User: How can an antibody grip a site where greasy side chains sit among charged groups and exposed loop backbone? The target is a putative zinc-binding protein from an Omnitrophica bacterium.

Target: MPIGNGETLIFTCAGASHVGQAANQAGVQLMHQQDGSLFCLAALTAEIPEKTARTRAAGVLVAIDGCEDHCCRRALERAGFVPSVHVVATDIGILKKPDKPHMGEDVHRIVQKVQAGLHALVR

Starting antibody Fv: VH: QVHLQQSGAELLRPGTSVKMSCKASGYTFAIQVGGWTKQRPGHGLEWIGDILLNGPHTNYNEKFKGKATLTADKSSSTAYMQFSSLTSEDSAIYYCARRYLDKNTGENSEYWGQGTSVTVSS VL: DIILTQDELSNPVTSGESVSISCRSSKSLVDSNGKTKLNWFLQRPGQSPQLLIYLASKRFSGVSDRFSGSGSGTDFTLEISRVKAEDVGVYYCQQTLEDPLTFGGGTKLEIK

Predicted starting complex, target first:
Amino acid sequence: MPIGNGETLIFTCAGASHVGQAANQAGVQLMHQQDGSLFCLAALTAEIPEKTARTRAAGVLVAIDGCEDHCCRRALERAGFVPSVHVVATDIGILKKPDKPHMGEDVHRIVQKVQAGLHALVR
Amino acid sequence: QVHLQQSGAELLRPGTSVKMSCKASGYTFAIQVGGWTKQRPGHGLEWIGDILLNGPHTNYNEKFKGKATLTADKSSSTAYMQFSSLTSEDSAIYYCARRYLDKNTGENSEYWGQGTSVTVSS
Amino acid sequence: DIILTQDELSNPVTSGESVSISCRSSKSLVDSNGKTKLNWFLQRPGQSPQLLIYLASKRFSGVSDRFSGSGSGTDFTLEISRVKAEDVGVYYCQQTLEDPLTFGGGTKLEIK
């Protein structure tokens, strides 16, 4: 697989809140489903050359944020990258409350929204 | 250059099902969408639906919901369409198309297969 | 559903002439990012459709520069300069703005 022609890299908010954790778990699930490779956002902010070059060569960049702060998207933009797909958990109605016992439902909703975004890129 | 090869012509009885395939050869892209279109003489081109090969996400024309089932095997770059409860109105040529987006150049790429002729004997 | 209307050409075209093919949409095809979601296809006799123009005006790889697309919003034109025998077929516009994806009824190009 040519890395520069089609790799999909997934970046997530790793925040402590429920929505940050759901965003990260959605990224892990997308990787397991082979929708892309979960990639290290911290490597970009630390300016690690090999990781930055791989991100520049990627065909699709996915950013998954938990809330309206858009930490993942903002970190990518500061590193010079614009995500192709951006999903925010609170934008699709997922609550920030820490006592949500059905994390799996929230993760599933985020995964489906990312998949819809990927589909729309080639429409 | 991407080449799409569709499965061969089908002659079928009413009430049966058919599953046709569409395999892309050439470079494998990370994001691929397989689309399906029906063509009958006098009816033009009618979109049936499309599928994201990367993970199962499908869109269907409402007219074909329950009639068509789209599946894919990303590892072989093959998309499938199954039609159920065949009638004479399903006699048509069915085309697959494959779309790709090259994010480095921003260009859309779309290639069509040769078509699969389906004839449902009345 | 978005309806795309294509006019018929009145007469066969003389080889070497230019021709314009129209497509009108019942709804603006501009998406939220400002992109116009209109494609043009040619289906030659006995062949499958092939992409000519995407995003209303962008020529697909390998397509002759004799083909150009223009328009935005609801009114679109495919122009074919110096028409050749190989251009004979049916031209379809297609919208990809929203589901169901729809095609125009086609415009047949014939050469006398």

Model: It has to cover the nonpolar surface while finding partners for the polar groups it buries. Structures and outcomes here are all computed: a model's rating of the interface, rather than an experiment, settles each comparison.

H: and L: mark the heavy and light chains, target residues have no prefix, and numbering is sequential along each chain. The baseline is the best design so far.

User: What about leucine in place of H:Ile31, tyrosine in place of H:Leu101 and arginine in place of H:Lys103?

Model: H:Ile31 rests against Val60, Leu118 and Val122, H:Leu101 grazes Leu121 and Val122, and H:Lys103 meets Gly59. The step is predicted to be neutral, so the baseline stays. Leucine adds Leu121, tyrosine covers Val60 and Leu121, and arginine hydrogen-bonds to the backbone of Thr55, Arg56 and Ala58. Packing lost at Gln115 and Ala116 may offset these gains.

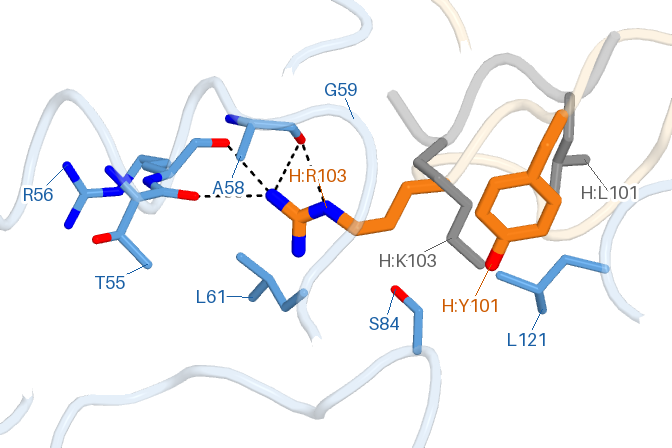
Arginine at H:103 and tyrosine at H:101 appear with Arg56, Gly59 and Leu121, with old side chains gray, new ones orange and target residues blue. Each close-up shows one of several predicted models, with close polar atoms joined by dashes; the text counts only contacts that most of the models share.

User: Arginine in place of H:Leu52, leucine in place of H:Gly55 and tyrosine in place of H:Arg99?

Model: H:Leu52 lies against Gln115, Leu118 and His119, the H:Gly55 backbone bonds to Asp35, and H:Arg99 bonds to the Val122 backbone. Computed binding goes down sharply. No reliable arrangement emerges, so crowding by the larger residues is only a guess.

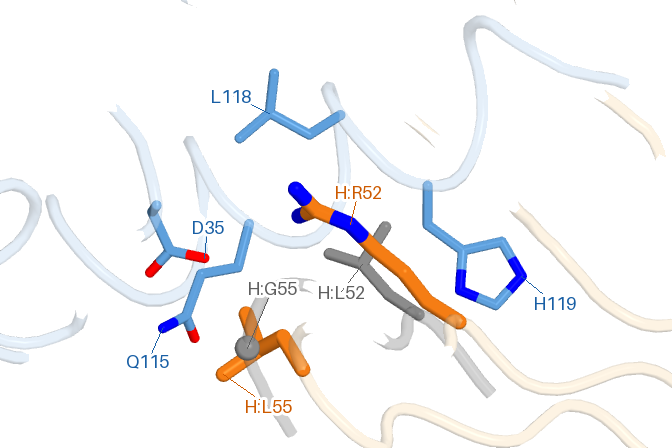
Arginine at H:52 and leucine at H:55 are shown with Asp35, Gln115, Leu118 and His119.

User: Threonine in place of H:Ala30, phenylalanine in place of H:Leu52 and serine in place of H:Gly55?

Model: H:Ala30 skims Gly6, Glu7 and Thr8, while the other two meet the His119 helix and Asp35. This scores below the baseline. Threonine contacts Gly6 and Glu7 and serine bonds to Asp35, but phenylalanine loses Gln115, and the bond from H:Asp50 to His119 disappears. The ring may unsettle the fit against the helix.

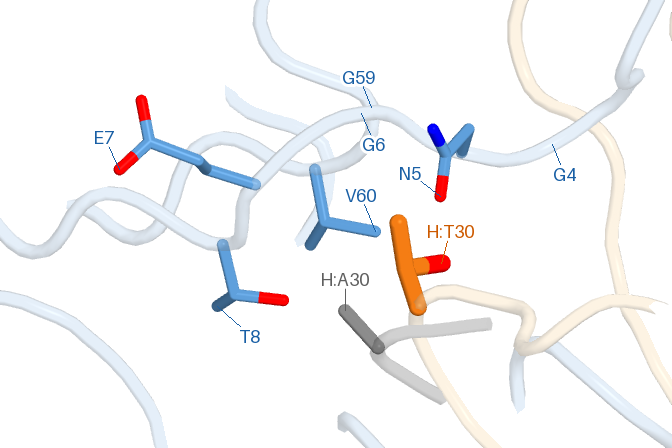
Threonine at H:30 is shown with Gly6, Glu7 and Thr8.

User: How about valine in place of H:Gly55, threonine in place of H:Asn59 and asparagine in place of L:Asp99?

Model: H:Gly55 bonds to Asp35, H:Asn59 brushes His119 and Arg123, and L:Asp99 forms a salt bridge with Arg123. The modelled interface deteriorates greatly. Valine presses against Asp35 and Gln115, the salt bridge becomes a hydrogen bond, and H:Asp50 loses its His119 bond. A branched hydrocarbon may be a poor neighbour for those polar groups.

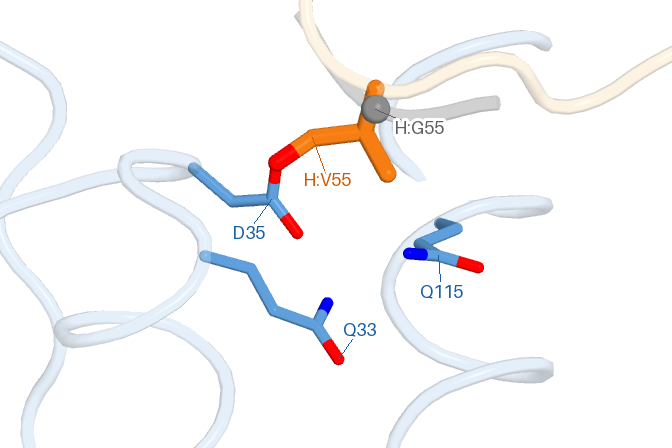
Valine at H:55 is shown with Gln33, Asp35 and Gln115.

User: Leucine in place of H:Ile51, with isoleucine in place of both H:Leu52 and H:Leu101?

Model: H:Leu52 sits on the helix, whereas H:Ile51 only grazes His119, and H:Leu101 grazes Leu121 and Val122. These replacements are predicted to impair binding severely. The complex is too uncertain to read contacts from, but since all three merely swap isomers, shape probably matters.

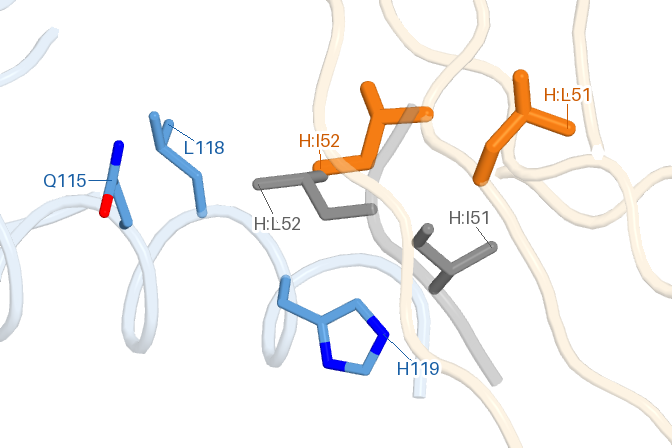
Isoleucine at H:52 and leucine at H:51 appear with Gln115, Leu118 and His119.

User: Glycine in place of H:Phe29, leucine in place of H:Ile31 and tyrosine in place of H:Leu101?

Model: H:Phe29 hardly reaches Asn5, H:Ile31 covers Val60, Leu118 and Val122, and H:Leu101 skims Leu121 and Val122. The modelled interface improves, making this the baseline. Leucine and tyrosine both contact Val60, Leu121 and Val122, and H:Lys103 gains a bond to the Arg56 backbone. The same pair gives no gain alongside arginine at H:103, so glycine may help by letting its loop resettle.

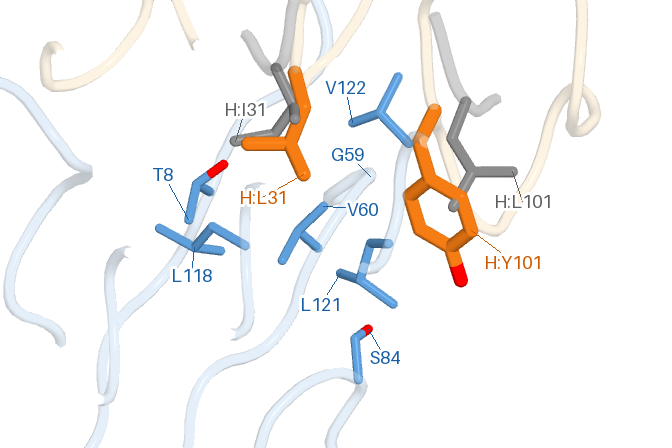
Leucine at H:31 and tyrosine at H:101 appear with Val60, Leu118, Leu121 and Val122.

User: Asparagine in place of H:Tyr27, arginine in place of H:Leu52 and aspartate in place of H:Asn104?

Model: H:Tyr27 grazes Ile3, H:Leu52 covers Leu118 and His119, and H:Asn104 bonds to the backbone from Arg56 to Ala58. The step is predicted to be deleterious. Arginine gains a salt bridge with Asp35 but gives up the helix packing, and aspartate has no lasting contact, plausibly because it cannot donate hydrogen bonds to carbonyls.

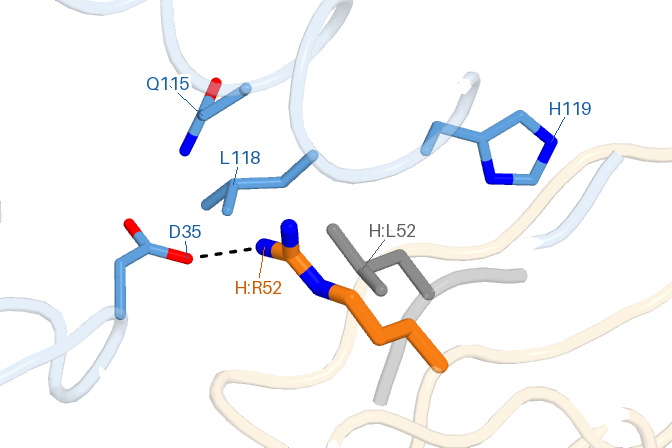
Arginine at H:52 is shown with Asp35, Leu118 and His119.

User: What happens with tyrosine in place of H:Asp50, glycine in place of H:Lys103 and aspartate in place of H:Asn108?

Model: H:Asp50 bonds to His119 and pairs with the charge of Arg123. H:Lys103 bonds to the backbone of Arg56, Ala58 and Gly59, and H:Asn108 brushes Arg123. The variant scores far below the baseline. Its placement is uncertain, but removing two polar anchors is a likely cause.

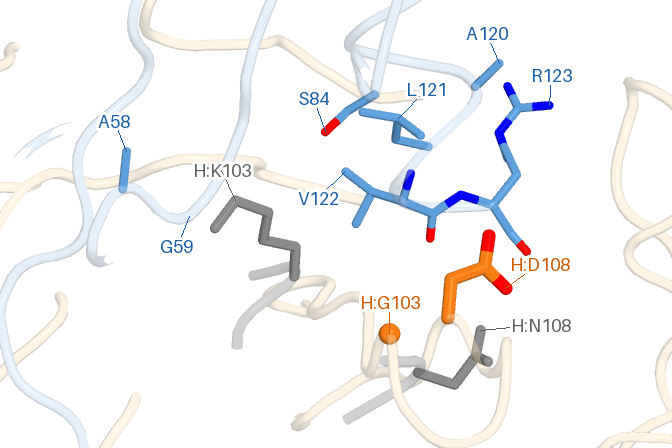
Glycine at H:103 and aspartate at H:108, overlaid on the baseline pose, appear with Ala58, Gly59 and Arg123.

User: Valine in place of H:Tyr27, with tyrosine in place of both H:Asp50 and H:Lys103?

Model: H:Tyr27 skims Ile3, H:Asp50 holds His119 and Arg123, and H:Lys103 holds the backbone around Ala58. Computed binding goes down steeply, again without a dependable structure. The rings presumably cannot reproduce the charged side chains' interactions.

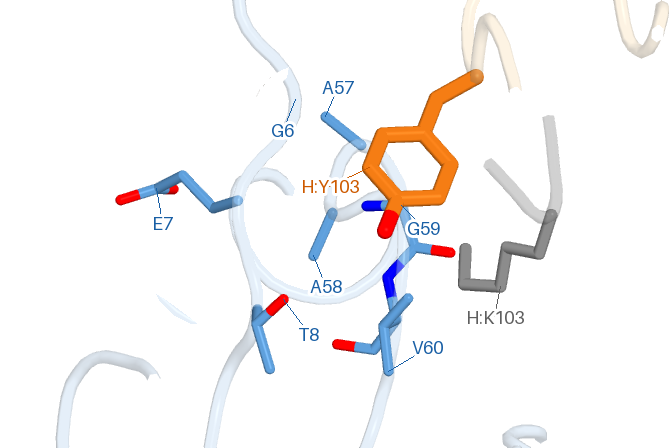
Tyrosine at H:103, overlaid on the baseline pose, appears with Ala58, Gly59 and Val60.

User: Glutamate in place of H:Thr28, asparagine in place of H:Asp50 and leucine in place of H:Asn59?

Model: H:Thr28 lightly touches Ile3 through Asn5. The other two bond to His119, with H:Asp50 also bridging to Arg123. This is predicted to be strongly deleterious. The antibody docks differently, with glutamate on Met1, asparagine on Val122, and leucine on His119, Val122 and Arg123. The lost polar bonds may be what sets its orientation.

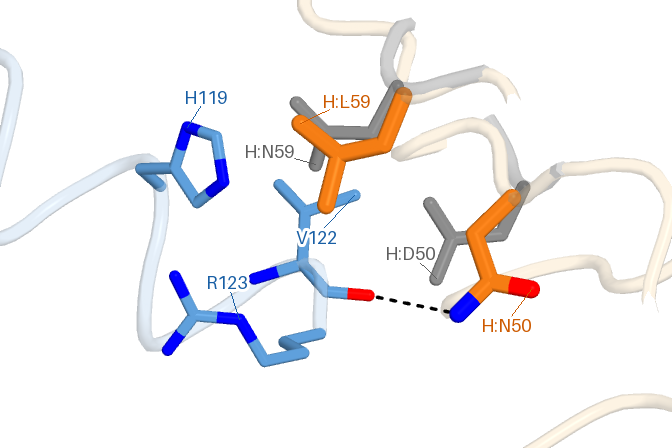
Asparagine at H:50 and leucine at H:59 appear with His119, Val122 and Arg123, with the old binder overlaid on the new pose.

User: Histidine in place of H:Tyr27, leucine in place of H:Arg99 and threonine in place of L:Lys37?

Model: H:Tyr27 grazes Ile3, H:Arg99 leans on Val122, and L:Lys37 bonds to the Arg123 backbone. Computed binding is about unchanged, and the baseline stays. Histidine still grazes Ile3, leucine hardly reaches Val122, and threonine loses steady contact, suggesting that the old contacts contribute little here.

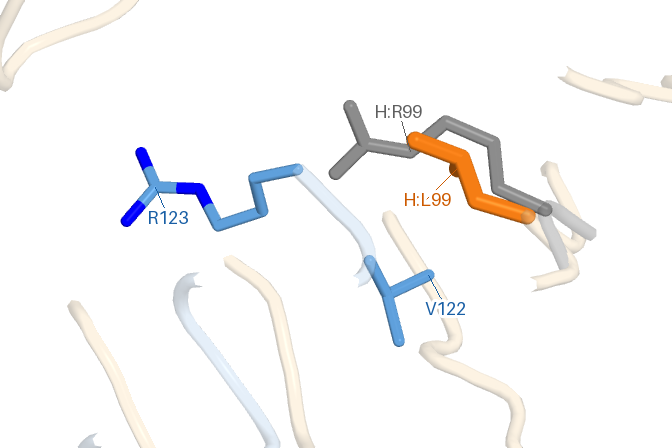
Leucine at H:99 is shown with Val122 and Arg123.

User: And threonine in place of H:Ala30, methionine in place of H:Arg99 and arginine in place of H:Lys103?

Model: H:Ala30 touches Gly6 and Gly59, H:Arg99 touches Val122, and H:Lys103 meets Leu61 and the backbone around Ala58. The combination is predicted to improve binding and is carried forward. Threonine hydrogen-bonds to Gly6 and Thr8, methionine keeps Val122, and arginine retains the backbone bonds while adding packing against Ala58 and Val60. A fuller grip on these segments may explain the gain, though no replacement is isolated.

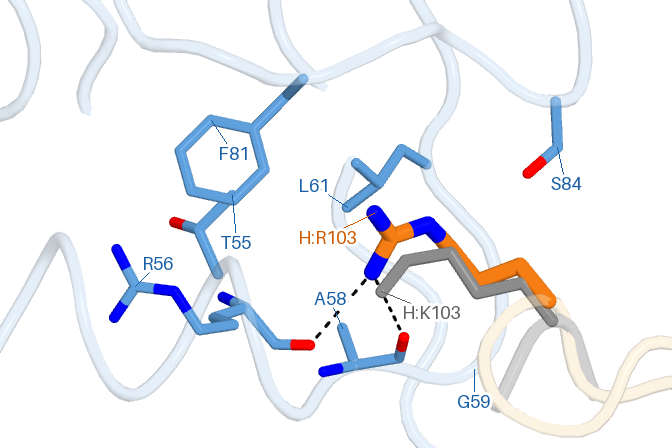
Arginine at H:103 is shown with Arg56, Ala58, Gly59 and Leu61.

User: Serine in place of H:Gly55, arginine in place of H:Asn104 and asparagine in place of L:Asp99?

Model: H:Gly55 now only skims Gln33, Asp35 and Gln115, H:Asn104 bonds to the backbone from Arg56 to Ala58, and L:Asp99 pairs with Arg123. This scores above the baseline and takes its place. Serine hydrogen-bonds to all three neighbours, arginine bonds to the backbone of Gly4 and Ala57, and asparagine hydrogen-bonds to Arg123. H:Tyr27 also settles onto Ile3 through Asn5. These gains apparently outweigh the lost salt bridge and several bonds lost by H:Thr30.

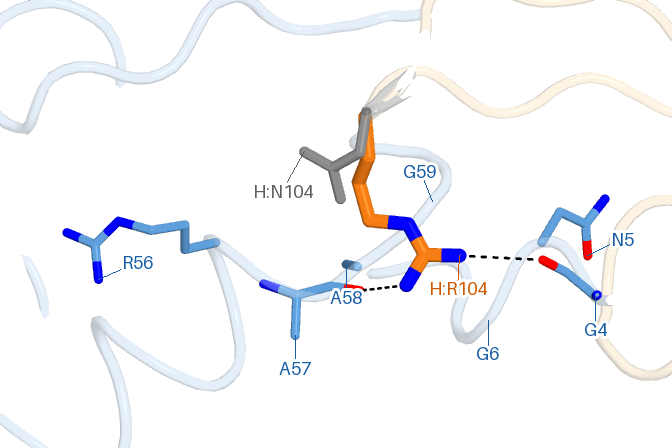
Arginine at H:104 is shown with Gly4, Ala57, Ala58 and Gly59.

User: Valine in place of H:Ile51, methionine in place of H:Leu52 and tyrosine in place of L:Lys37?

Model: H:Ile51 brushes His119, H:Leu52 covers Gln115, Leu118 and His119, and L:Lys37 bonds to the Arg123 backbone. The modelled interface deteriorates. Methionine loses Gln115, tyrosine touches Arg123 without bonding, and H:Thr28 loses bonds to Ile3 and Asn5. Altered packing on the helix may shift the neighbouring loops.

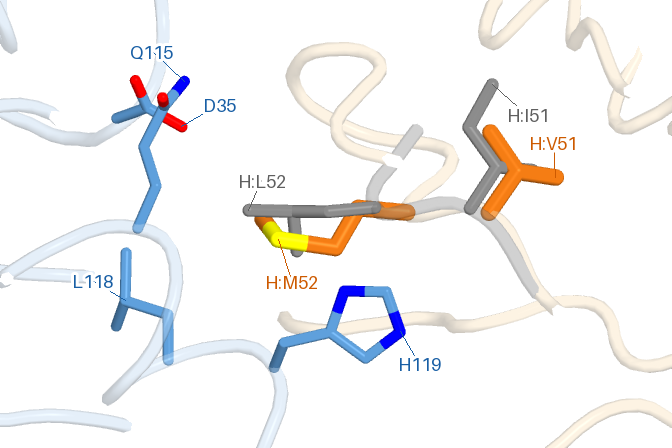
Methionine at H:52 and valine at H:51 appear with Gln115, Leu118 and His119.

User: What of phenylalanine in place of H:Tyr27, isoleucine in place of H:Leu52 and lysine in place of H:Arg104?

Model: H:Tyr27 lies along Ile3 through Asn5 and bonds to the Asn5 backbone, H:Leu52 sits on the helix, and H:Arg104 links Gly4 and Ala57. Computed binding goes down. Phenylalanine, lacking the hydroxyl, loses Asn5, while isoleucine loses Leu118 and lysine loses Gly4. Small losses from conservative replacements probably add up.

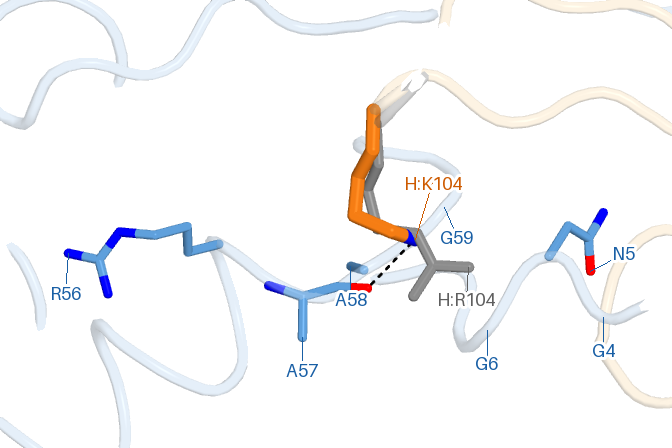
Lysine at H:104 is shown with Gly4, Ala57 and Ala58.

User: Asparagine in place of H:Tyr27, with histidine in place of both H:Thr28 and H:Asp50?

Model: H:Tyr27 covers Ile3 through Asn5, H:Thr28 pairs backbone to backbone with Ile3 and Asn5, and H:Asp50 holds His119 and Arg123. The step is predicted to impair binding. The first two positions now merely graze Asn5, and H:His50 keeps only a hydrogen bond to Arg123, so the grip seems to loosen at both termini of the target.

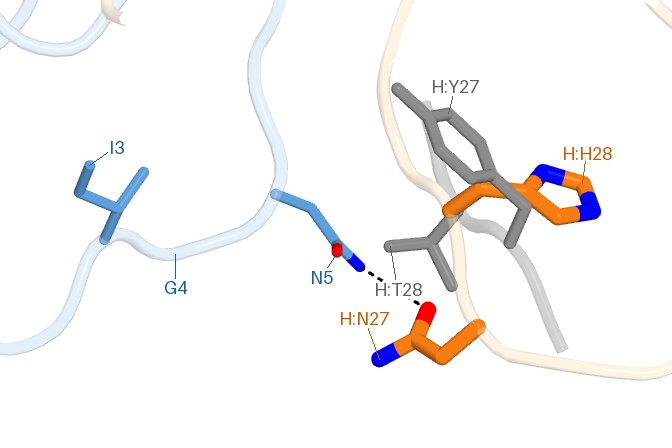
Histidine at H:28 and asparagine at H:27 appear with Ile3, Gly4 and Asn5.

User: Leucine in place of H:Thr28, arginine in place of H:His57 and serine in place of L:Leu55?

Model: H:Thr28 bonds to Ile3 and Asn5, H:His57 rests on Gln115, Ala116 and His119 and bonds to the last, and L:Leu55 grazes Arg123. The variant scores below the baseline. Leucine and serine make no stable contact, and arginine keeps a bond to His119 but no longer lies against it. Weaker holds on the N-terminal loop and His119 could both contribute.

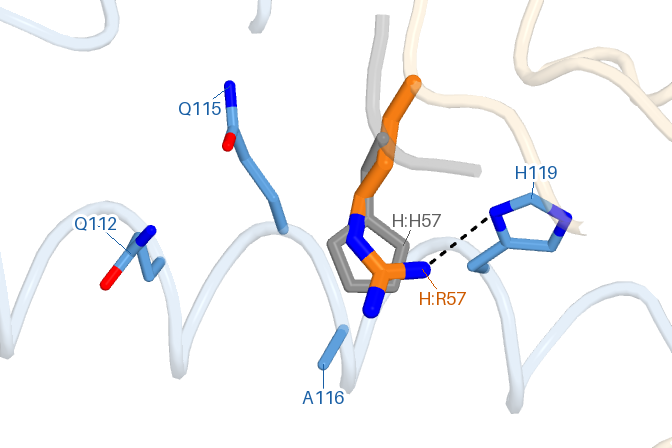
Arginine at H:57 is shown with Gln112, Gln115, Ala116 and His119.

User: Which design comes out best overall?

Model: The current baseline, which scores far above the start and has a confidently predicted interface. It carries H:Gly29, H:Thr30, H:Leu31, H:Ser55, H:Met99, H:Tyr101, H:Arg103, H:Arg104 and L:Asn99.

Final design: VH: QVHLQQSGAELLRPGTSVKMSCKASGYTGTLQVGGWTKQRPGHGLEWIGDILLNSPHTNYNEKFKGKATLTADKSSSTAYMQFSSLTSEDSAIYYCARMYYDRRTGENSEYWGQGTSVTVSS VL: DIILTQDELSNPVTSGESVSISCRSSKSLVDSNGKTKLNWFLQRPGQSPQLLIYLASKRFSGVSDRFSGSGSGTDFTLEISRVKAEDVGVYYCQQTLENPLTFGGGTKLEIK

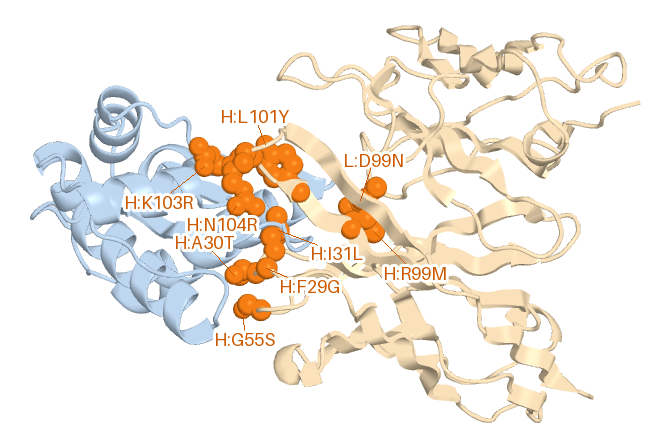
The whole final complex shows the target in pale blue, the binder in pale orange and side chains that differ from the start as orange spheres.

User: So what does this target want from a binder?

Model: Because replacements come in groups, the preferences at single positions are inferences. The predictions favor hydrophobic cover for Val60, Leu118, Leu121 and Val122, supplied by H:Leu31, H:Val33, H:Leu52, H:Met99 and H:Tyr101. Beside it they favor an acid at H:50 for His119 and Arg123, with H:His57 and H:Asn59 also bonding to His119. The second acid, at L:99, appears dispensable.

Around this core they favor hydrogen-bond donors: arginines at H:103 and H:104 for the backbone near Ala58, a small hydroxyl side chain at H:55 for Gln33, Asp35 and Gln115, and H:Tyr27 and H:Thr28 along the N-terminal loop.

They argue against greasy bulk at H:55 and an acid at H:104. Above all, they favor keeping H:Asp50 and H:Leu52, since every step that replaces either, even conservatively, is predicted to impair binding.